# Mutating a nanobody against a DUF5110 domain-containing protein

A lone tryptophan sits on a strand of the target site, in a neighborhood of strands, loops and a little helix. It belongs to a DUF5110 domain-containing protein from Bacteroidota, and the sequence used here may be one domain of that protein. All structures and binding effects described below were predicted by a model, and none was measured in an experiment.

Target sequence: MNEISLYAFPDKKESSFDFYEDDGTSLEYRKGSYSVSHITLKAIDDESILEIGGANGEFKGKIANRQWNIIMHVENKPVSVRCNEKLIPDEKYFWDESRKELTISGIIAPAIVKVKR

Starting nanobody sequence: QVQLQESGGGLVQAGGSLRLSCAASGSTSSIEDDGWYRQAPGKQRELVAHSSDEILLLYADSVKGRFTISRDNAKNTVYLQMNSLKPEDTAVYYCNAQFNDDDDKRVEYWGQGTQVTVSS

Backbone model:
Amino acid sequence: MNEISLYAFPDKKESSFDFYEDDGTSLEYRKGSYSVSHITLKAIDDESILEIGGANGEFKGKIANRQWNIIMHVENKPVSVRCNEKLIPDEKYFWDESRKELTISGIIAPAIVKVKR
Amino acid sequence: QVQLQESGGGLVQAGGSLRLSCAASGSTSSIEDDGWYRQAPGKQRELVAHSSDEILLLYADSVKGRFTISRDNAKNTVYLQMNSLKPEDTAVYYCNAQFNDDDDKRVEYWGQGTQVTVSS
């Protein structure tokens, strides 16, 4: 699988997670054959900031171009969305007012996604 | 020492539902992170769902909208609700949970696995 859906619920409390991957069928992970992606989410001032780190480490079968689909729950339509300092145009993300959900598809790590409220 | 025990696996017809449970014992602290992975014969182990303090929820795209991870902190139990099951969901399902030890170090534990078989 080369796609992962990430549901984010921004909070003043920072949350972090190490996304670990290996081949699942060998003991090579005990010898350093695995990868880790560090993911963080926090809300600071009028922004929600999601960081998806690159996959550090190597193992057989590692997915080179993993796509991240971000579903972020926010109270209002975003004023702006940036990824790696670049503005994401409105037509490149989807805002669902009834569900209070912002969807940004096809993100390739490493990525810093900033959602301004 | 924390031990994780899965339950709720079994045989189910396609389109059916199962609820997996993963009970943690031996811990003096609450679950910090929890997750479910699965492995079918001859395939890599893959992430099914992960929850980081219920603020960050990850789902493999193949289970999105059908599976829901949750937990009950009072019971130190993690759940995976699996709806609209497909034969492709057939696998051994493993729970994973992380706790802080007495030194605020994150420690990870794995269960032994429970078989889920979805017949067509």
């Amino acid at each position: 699988m080369n796609e992962i859906s990430l549901y984010a619920f921004p909070d003043k409390k920072e949350s972090s997670f190490d996304f670990y991957e290996d081949d699942g069928t060998s003991l090579e992970y005990r010898k350093g054959s695995y990868s880790v992606s560090h993911i963080t989410l926090k809300a600071i001032d009028d922004e929600s900031i999601l960081e998806i780190g690159g996959a550090n480490g190597e193992f057989k079968g590692k997915i080179a171009n993993r796509q991240w689909n971000i579903i972020m729950h926010v109270e209002n339509k975003p004023v702006s969305v940036r990824c790696n300092e670049k503005l994401i145009p409105d037509e490149k993300y989807f805002w669902d007012e009834s569900r209070k959900e912002l969807t940004i598809s096809g993100i390739i790590a490493p990525a810093i996604v900033k959602v301004k409220r | 020492q924390v031990q994780l025990q899965e339950s709720g696996g079994g045989l189910v017809q396609a389109g059916g539902s199962l609820r997996l449970s993963c009970a943690a014992s031996g811990s003096t602290s609450s679950i910090e992170d929890d997750g479910w992975y699965r492995q079918a014969p001859g395939k890599q182990r893959e992430l099914v769902a992960h929850s980081s303090d219920e603020i960050l929820l990850l789902y493999a795209d193949s289970v999105k909208g059908r599976f829901t991870i949750s937990r009950d902190n009072a019971k130190n139990t993690v759940y995976l609700q699996m709806n609209s099951l497909k034969p492709e969901d057939t696998a051994v399902y493993y729970c994973n949970a992380q706790f802080n030890d007495d030194d605020d170090k994150r420690v990870e534990y794995w269960g032994q696995g429970t078989q889920v078989t979805v017949s067509s």

Residues are numbered sequentially along each chain, without an antibody numbering scheme. A script chose the mutations, all in the nanobody, and each candidate was compared with its parent, the best design up to that point. The model could not place the starting nanobody on the target with confidence.

## p.Ile55Val + p.Leu56Thr

The first candidate shortened Ile55 and made Leu56 smaller and more polar. Neither of these CDR2 residues had reliable contacts in the parent. Predicted affinity was lower, and the starting design was retained. The pose remained uncertain, so no contact could explain the decline.

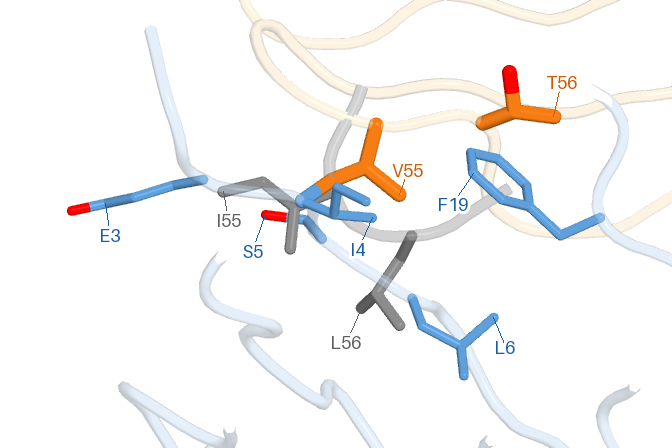
The p.Ile55Val + p.Leu56Thr site, with the parent laid onto the candidate's pose, shows old side chains in gray, new ones in orange, and target Ile4, Leu6 and Phe19 in blue. Each close-up shows one of several predicted models, with close polar atoms joined by dashes; the discussion ignores those that don't recur across predictions.

## p.Ile55Leu + p.Leu58Lys

Ile55 became its isomer leucine, while Leu58, another CDR2 residue without a defined partner, became a charged lysine. The candidate came out behind in the prediction and was discarded. It too lacked a dependable pose from which to draw a reason.

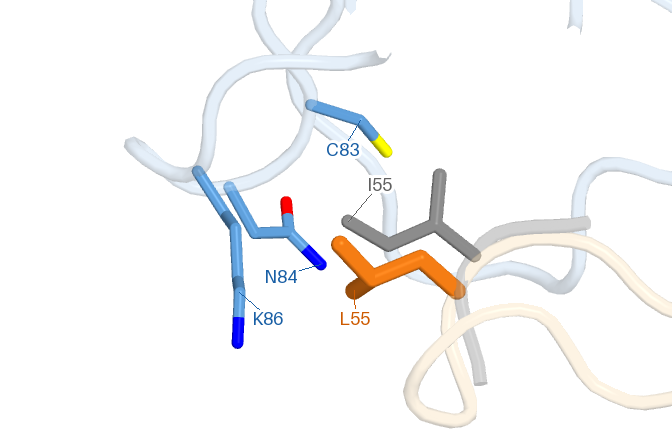
The p.Ile55Leu site appears with target Cys83, Asn84 and Lys86, with the parent laid onto the candidate's pose.

## p.Ile55Ala

Ile55, still without assignable contacts, was trimmed to alanine. Predicted affinity was far higher, and this candidate became the parent. The nanobody now took a well-defined pose, in which the backbone of Ala55 hydrogen-bonded to the backbone of target Phe9. Isoleucine has the same backbone groups, so the likely difference was room: a methyl side chain could allow a close approach that a bulkier one obstructed.

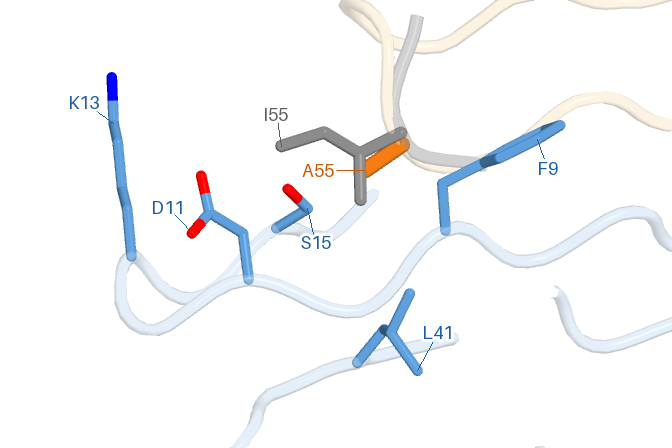
The p.Ile55Ala site is shown with target Phe9, Asp11, Lys13, Ser15 and Leu41.

## p.Glu54Gln

Glu54 in CDR2, which only grazed target Phe9, was exchanged for its neutral amide. Predicted affinity was essentially unchanged, and the parent was kept. Gln54 grazed the same ring. Elsewhere, nanobody Glu46 met target Met1 and nanobody Asp53 hydrogen-bonded to target Ser15, without net benefit. The charge at position 54 seemed to matter little.

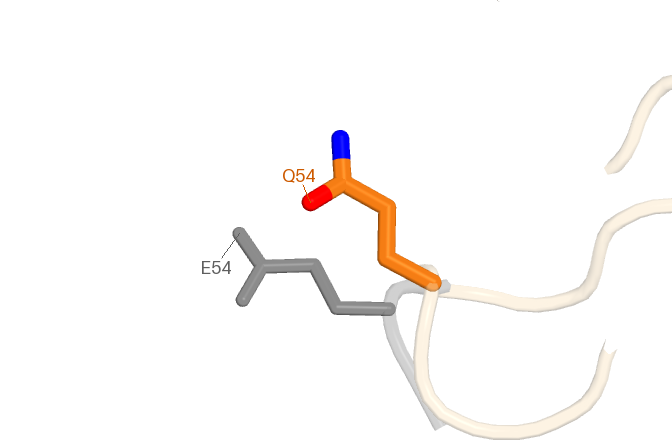
The p.Glu54Gln site has no target residue near enough to be drawn.

## p.Leu58Tyr

Tyrosine replaced Leu58, which lay against target Ile4, Leu6, Phe17 and Trp68. By the model, this candidate was far less likely to bind, and it was rejected. Its pose could no longer be trusted. The hydrophobic cluster that accommodated leucine probably lacked space for a rigid ring tipped with a hydroxyl.

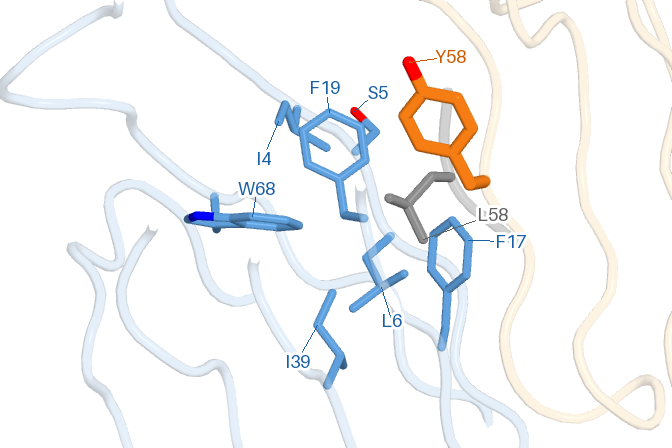
The p.Leu58Tyr site is drawn among target Ile4, Leu6, Phe17, Phe19 and Trp68.

## p.Leu57Lys + p.Tyr59Pro

Lysine and proline were introduced together in CDR2. Leu57 had paired its backbone with that of target Tyr7 and leaned on target Phe9, while Tyr59 had paired with target Ser5 and leaned on target Tyr7. The candidate fell far behind in the prediction, lost its defined pose and was dropped.

The parent's alternating backbone bonds were typical of paired β-strands. Proline lacks an amide hydrogen and could have disrupted that pairing, although its effect was not separated from that of lysine.

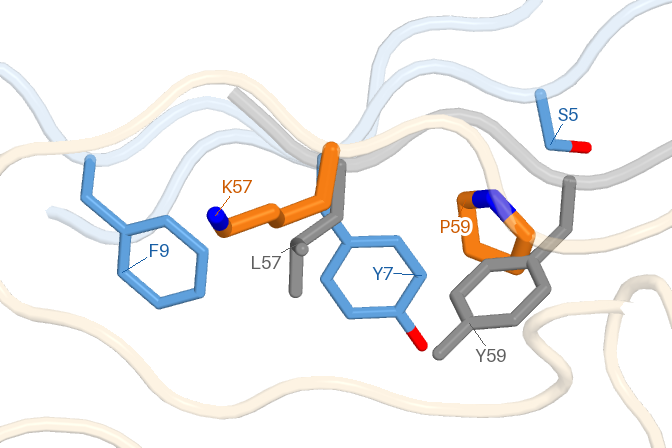
The p.Leu57Lys + p.Tyr59Pro sites appear beside target Ser5, Tyr7 and Phe9.

## p.Glu32Tyr

In CDR1, Glu32 had no persistent contact with the target and was changed to tyrosine. The prediction put the candidate about level with the parent, which stayed in place. Tyr32 merely brushed target Ser16, apparently too peripheral to bury much of its ring.

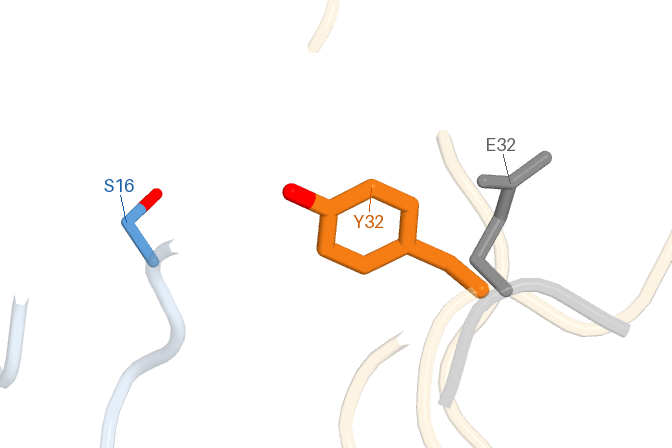
The p.Glu32Tyr site is shown with target Ser16.

## p.Leu56His + p.Leu58Trp

Two leucines gave way to aromatic residues. Leu56 had nestled among target Leu6, Ala8, Ser15, Ser16, Phe17, Ile39 and Leu41, and Leu58 had occupied the adjoining cluster around target Trp68. Predicted affinity was far lower, and neither mutation was kept. No reliable pose emerged. Histidine's polarity and tryptophan's bulk were both plausible causes, the latter in keeping with the tyrosine result at position 58.

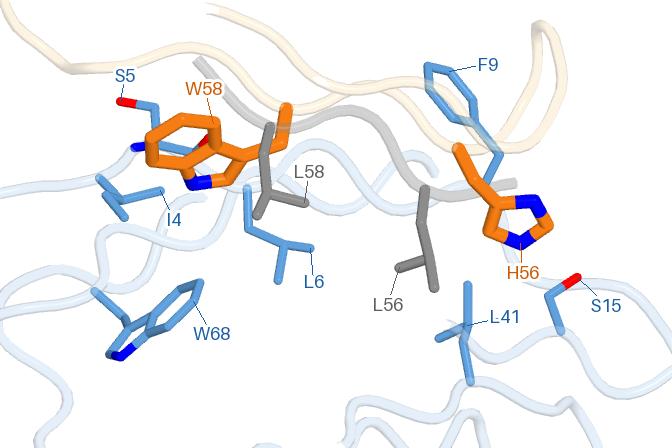
The p.Leu56His + p.Leu58Trp candidate is laid onto the parent's pose near target Ile4, Leu6, Leu41 and Trp68.

## p.Leu58Ile

This mutation moved the branch point of Leu58, the neighbor of target Ile4, Leu6, Phe17 and Trp68, without changing its volume. The candidate was less likely to bind, by the model, so leucine stayed. Ile58 lost touch with target Ile4 but kept the other partners. The pocket therefore appeared sensitive to shape as well as hydrophobicity.

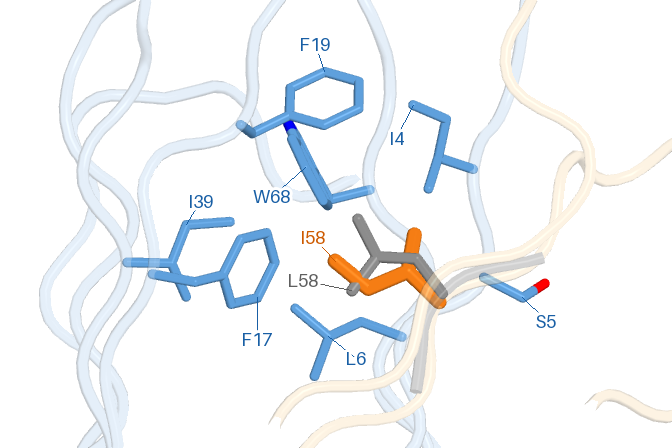
The p.Leu58Ile site is drawn with target Ile4, Leu6, Phe17 and Trp68.

## p.Ser52Gly

Glycine replaced Ser52, a CDR2 residue that hydrogen-bonded to the backbone of target Ser16 and rested on target Phe17. Predicted affinity was lower, and the mutation was set aside. Gly52 lost the bond and scarcely reached the ring. Nanobody Asp53 gained a bond to target Ser15, but nanobody Leu56 and Leu57 slipped off target Leu6 and Phe9, respectively. Serine may thus have steadied the neighboring strand.

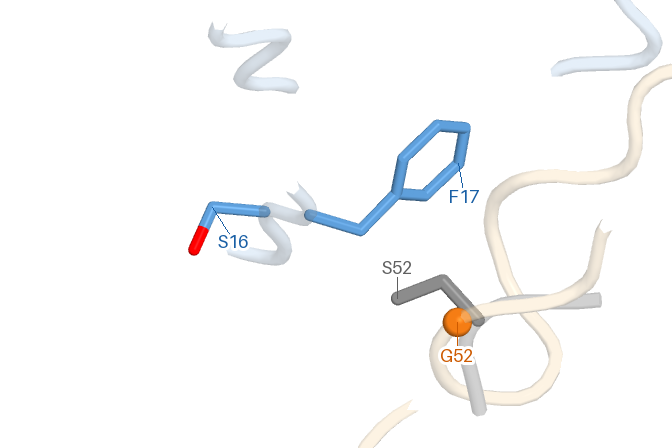
The p.Ser52Gly site appears with target Ser16 and Phe17.

## p.Ser52Asn + p.Leu57Met

Ser52, beside target Ser16 and Phe17, became asparagine, and Leu57, beside target Tyr7 and Phe9, became methionine. The pair came out behind in the prediction and was not carried forward. Both new residues preserved the old contacts, yet nanobody Leu56 no longer met target Leu6. A subtle shift in packing was possible, though it could not be assigned to either mutation.

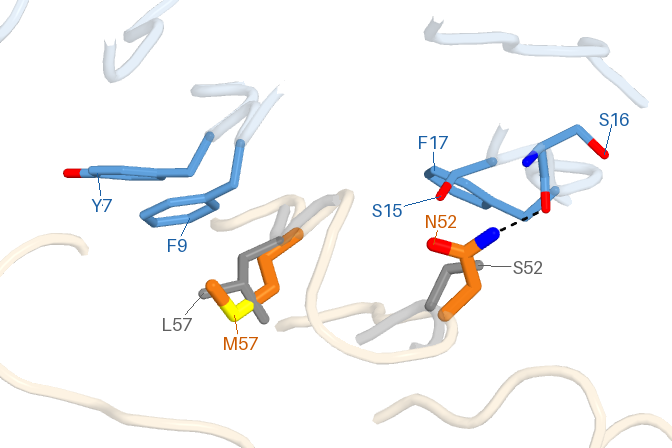
The p.Ser52Asn + p.Leu57Met sites are shown with target Tyr7, Phe9, Ser16 and Phe17.

## p.Ala55Ser

A hydroxyl was added to Ala55, the backbone partner of target Phe9. The model rated this candidate less likely to bind, and alanine remained. Ser55 kept the backbone bond and gained a hydrogen bond to target Ser15, but nanobody Asp61 lost its backbone pairing with target Glu3. The new bond may not have repaid that loss or the cost of taking a hydroxyl out of water.

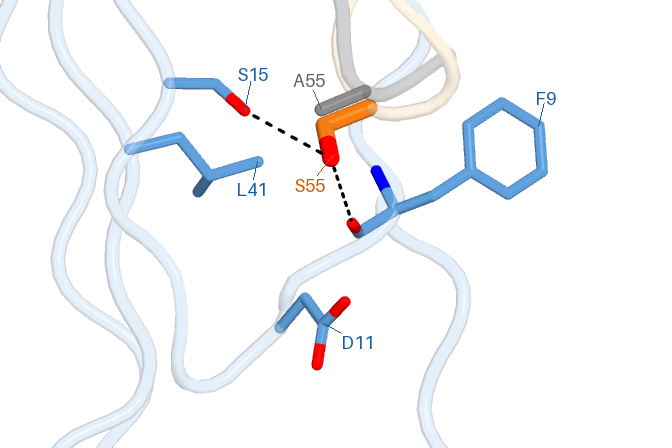
The p.Ala55Ser site is drawn with target Phe9, Asp11, Ser15 and Leu41.

## p.Ser52Leu + p.Leu56Ala

This candidate enlarged Ser52, which bonded to target Ser16, and shortened Leu56, which reached target Leu6, Ile39 and Leu41. Its predicted affinity was lower, leaving the parent unchanged. Leu52 lay against target Ser15, Ser16 and Phe17 without the hydrogen bond, and Ala56 made only glancing contacts. Either the missing bond or the emptied pocket could have outweighed a new contact between nanobody Glu108 and target Tyr20.

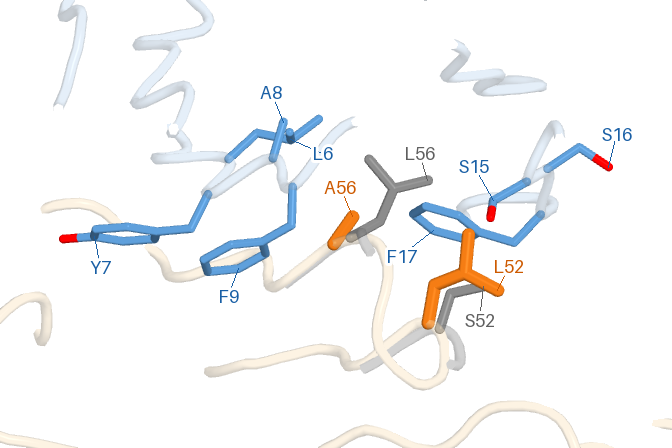
The p.Ser52Leu + p.Leu56Ala sites appear with target Leu6, Phe9, Ser15, Ser16 and Phe17.

## p.Glu108Asp

Glu108 in CDR3, which had no lasting target contact in the parent, was shortened to aspartate. Predicted affinity stayed about the same, and the mutation was not adopted. Asp108 also found no steady partner, which probably explained the tolerance. Nanobody Trp110 gained contact with target Tyr20, while nanobody Leu57 lost its packing against target Phe9.

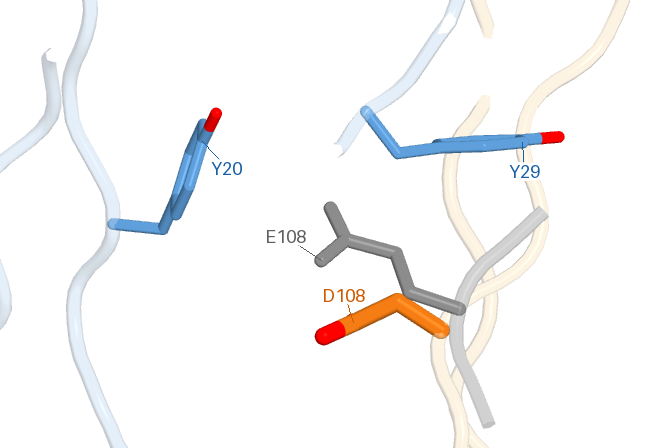
The p.Glu108Asp site is shown with target Tyr20 and Tyr29.

## p.Ser52Asp + p.Glu108Asp

Aspartate replaced both the unengaged Glu108 and Ser52, the partner of target Ser16 and Phe17. The candidate came out behind in the prediction and was discarded. Asp52 only skimmed target Ser15, Asp108 remained unengaged, and nanobody Leu56 parted from target Leu6, although nanobody Trp110 again met target Tyr20. Because p.Glu108Asp alone had been neutral, position 52 was the likelier cause. A carboxylate cannot donate a hydrogen bond as a serine hydroxyl can.

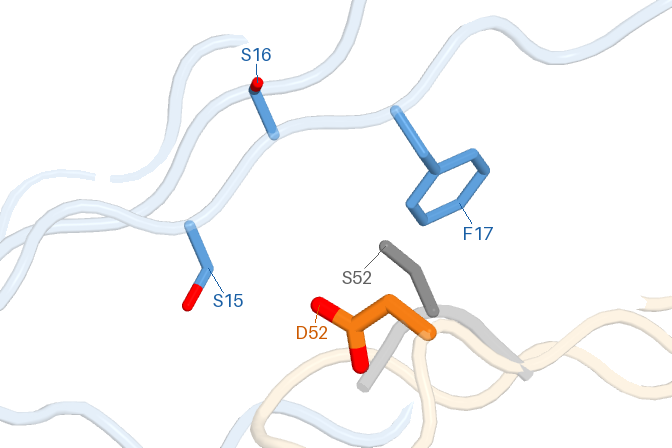
The p.Ser52Asp site is drawn beside target Ser15, Ser16 and Phe17.

## p.Ser52Met + p.Leu58Ile

Methionine replaced Ser52 next to target Ser16 and Phe17, and isoleucine replaced Leu58 next to target Trp68. Predicted affinity was far lower, and the parent stood. Ile58 reached all of leucine's partners this time. Met52 touched target Ser16 and Phe17 but made no hydrogen bond, and that ring gained contact with nanobody Asp33 while losing nanobody Leu56. The decline exceeded that of p.Leu58Ile alone, suggesting an added penalty from methionine.

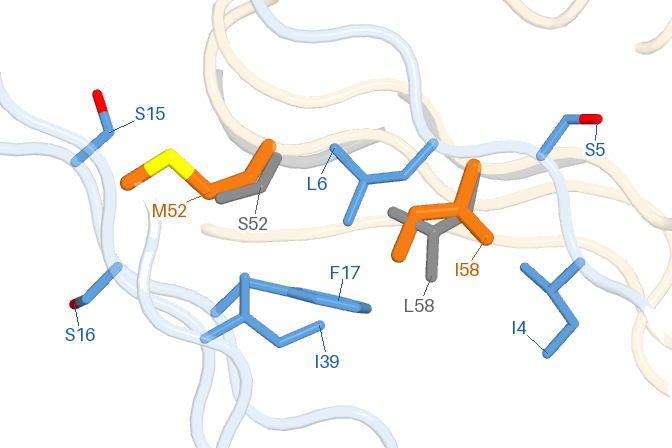
The p.Ser52Met + p.Leu58Ile sites appear with target Ile4, Leu6, Ser16, Phe17 and Ile39.

## p.Ala55Val

Ala55, paired through its backbone with target Phe9, was changed to valine. By the model, the candidate was far less likely to bind, and it was rejected. Its placement became uncertain, as in every design with isoleucine, leucine or valine here. Even a modest branched side chain seemed too large for the backbones to meet.

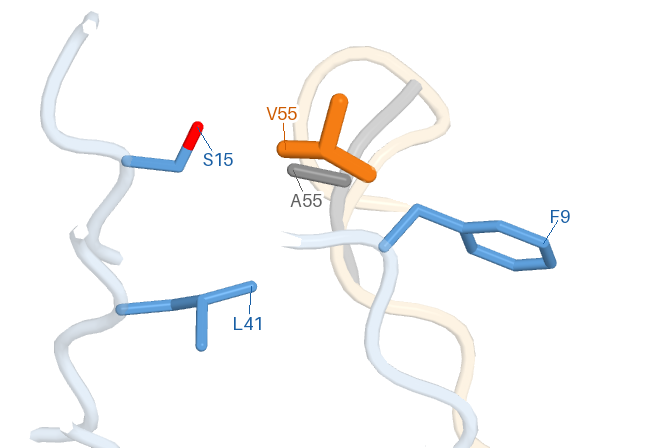
The p.Ala55Val site is shown with target Phe9, Ser15 and Leu41.

## p.Leu56Asp + p.Glu108Gly

Leu56, lodged against target Leu6, Ile39 and Leu41, became aspartate, and the unengaged Glu108 became glycine. The prediction placed this candidate far behind, and it was dropped. No credible pose remained. Burying a charge in a largely hydrophobic pocket was the likeliest problem, although added flexibility in CDR3 could not be excluded.

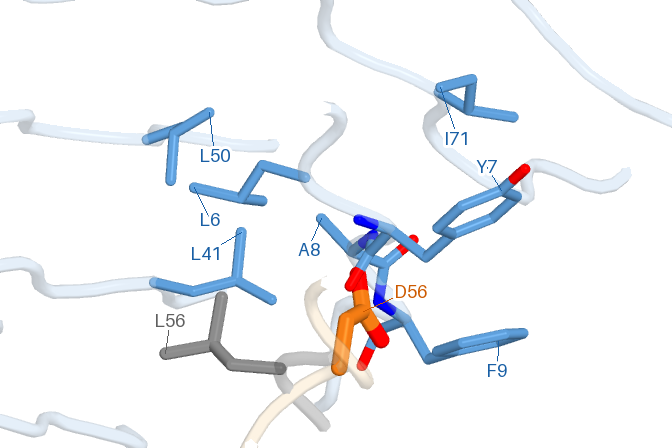
The p.Leu56Asp site, with the candidate laid onto the parent's pose, is drawn with target Leu6, Ala8, Leu41, Leu50 and Ile71.

## p.Glu32Tyr + p.Asp33Ser

Two adjacent acidic residues in CDR1 were replaced. Glu32 had no stable partner, and Asp33 only grazed target Phe17. Predicted affinity was far higher, and the candidate became the parent.

Tyr32 lightly touched target Ser16 and Asp18, while Ser33 settled against target Phe17. Nanobody Gln98 in CDR3 now lay against target Phe17 and Asp18 and hydrogen-bonded to the latter's backbone, although nanobody Leu56 gave up target Ala8 and Phe17. Since p.Glu32Tyr alone had made little difference, the gain probably required p.Asp33Ser, acting by itself or with the tyrosine. Removing negative charge near an aromatic ring and an acidic target residue may have let the loops approach more closely.

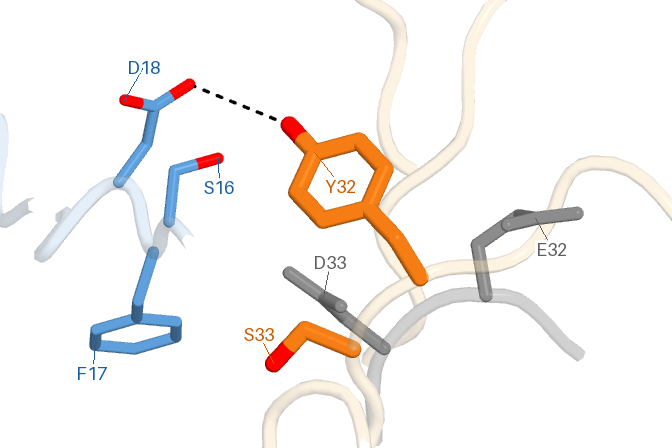
The p.Glu32Tyr + p.Asp33Ser sites appear with target Ser16, Phe17 and Asp18.

## The design carrying p.Glu32Tyr + p.Asp33Ser + p.Ile55Ala

This last parent was the best design overall, with a confidently modelled interface and far higher predicted affinity than the starting nanobody.

Final sequence: QVQLQESGGGLVQAGGSLRLSCAASGSTSSIYSDGWYRQAPGKQRELVAHSSDEALLLYADSVKGRFTISRDNAKNTVYLQMNSLKPEDTAVYYCNAQFNDDDDKRVEYWGQGTQVTVSS

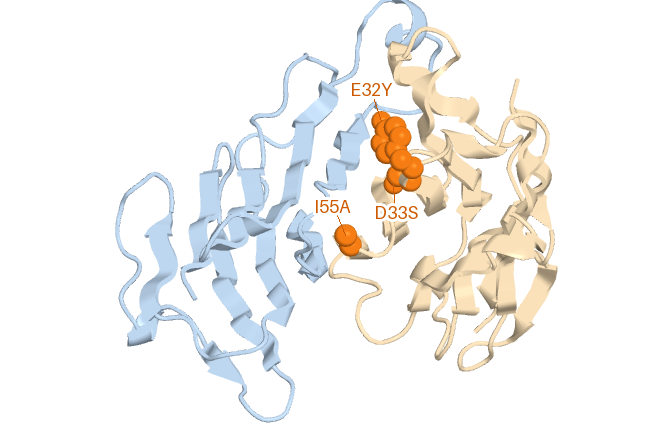
The whole final complex shows the target in pale blue and the nanobody in pale orange, with the side chains of p.Glu32Tyr + p.Asp33Ser + p.Ile55Ala as orange spheres.

## What the predictions favored

The modelled interface was built on an antiparallel strand pairing, in which nanobody Ala55, Leu57, Tyr59 and Asp61 made backbone bonds with target Phe9, Tyr7, Ser5 and Glu3, respectively. Nanobody Leu56 and Leu58 pointed into the target's hydrophobic surface. Beyond this strand, framework Leu47 met target Ile4 and Phe19, and framework Tyr37 and Trp110 met target Tyr20. Nanobody Arg45 and Arg106 formed salt bridges with target Asp22 and Asp18, respectively. These outlying positions were never mutated, so their importance remained untested.

The predictions favored alanine at nanobody position 55, leucine at 58, and a small hydrogen-bonding serine at 52. They also favored leucine at 56, though it was only ever changed alongside another residue, and a small neutral serine at 33, tested with Tyr32. Single mutations at 32, 54 and 108 made little difference. By the model, a binder for this target should avoid bulk at 55, rings or altered branching at 58, and probably also polar groups at 56, proline in the paired strand, and negative charge facing target Phe17 and Asp18.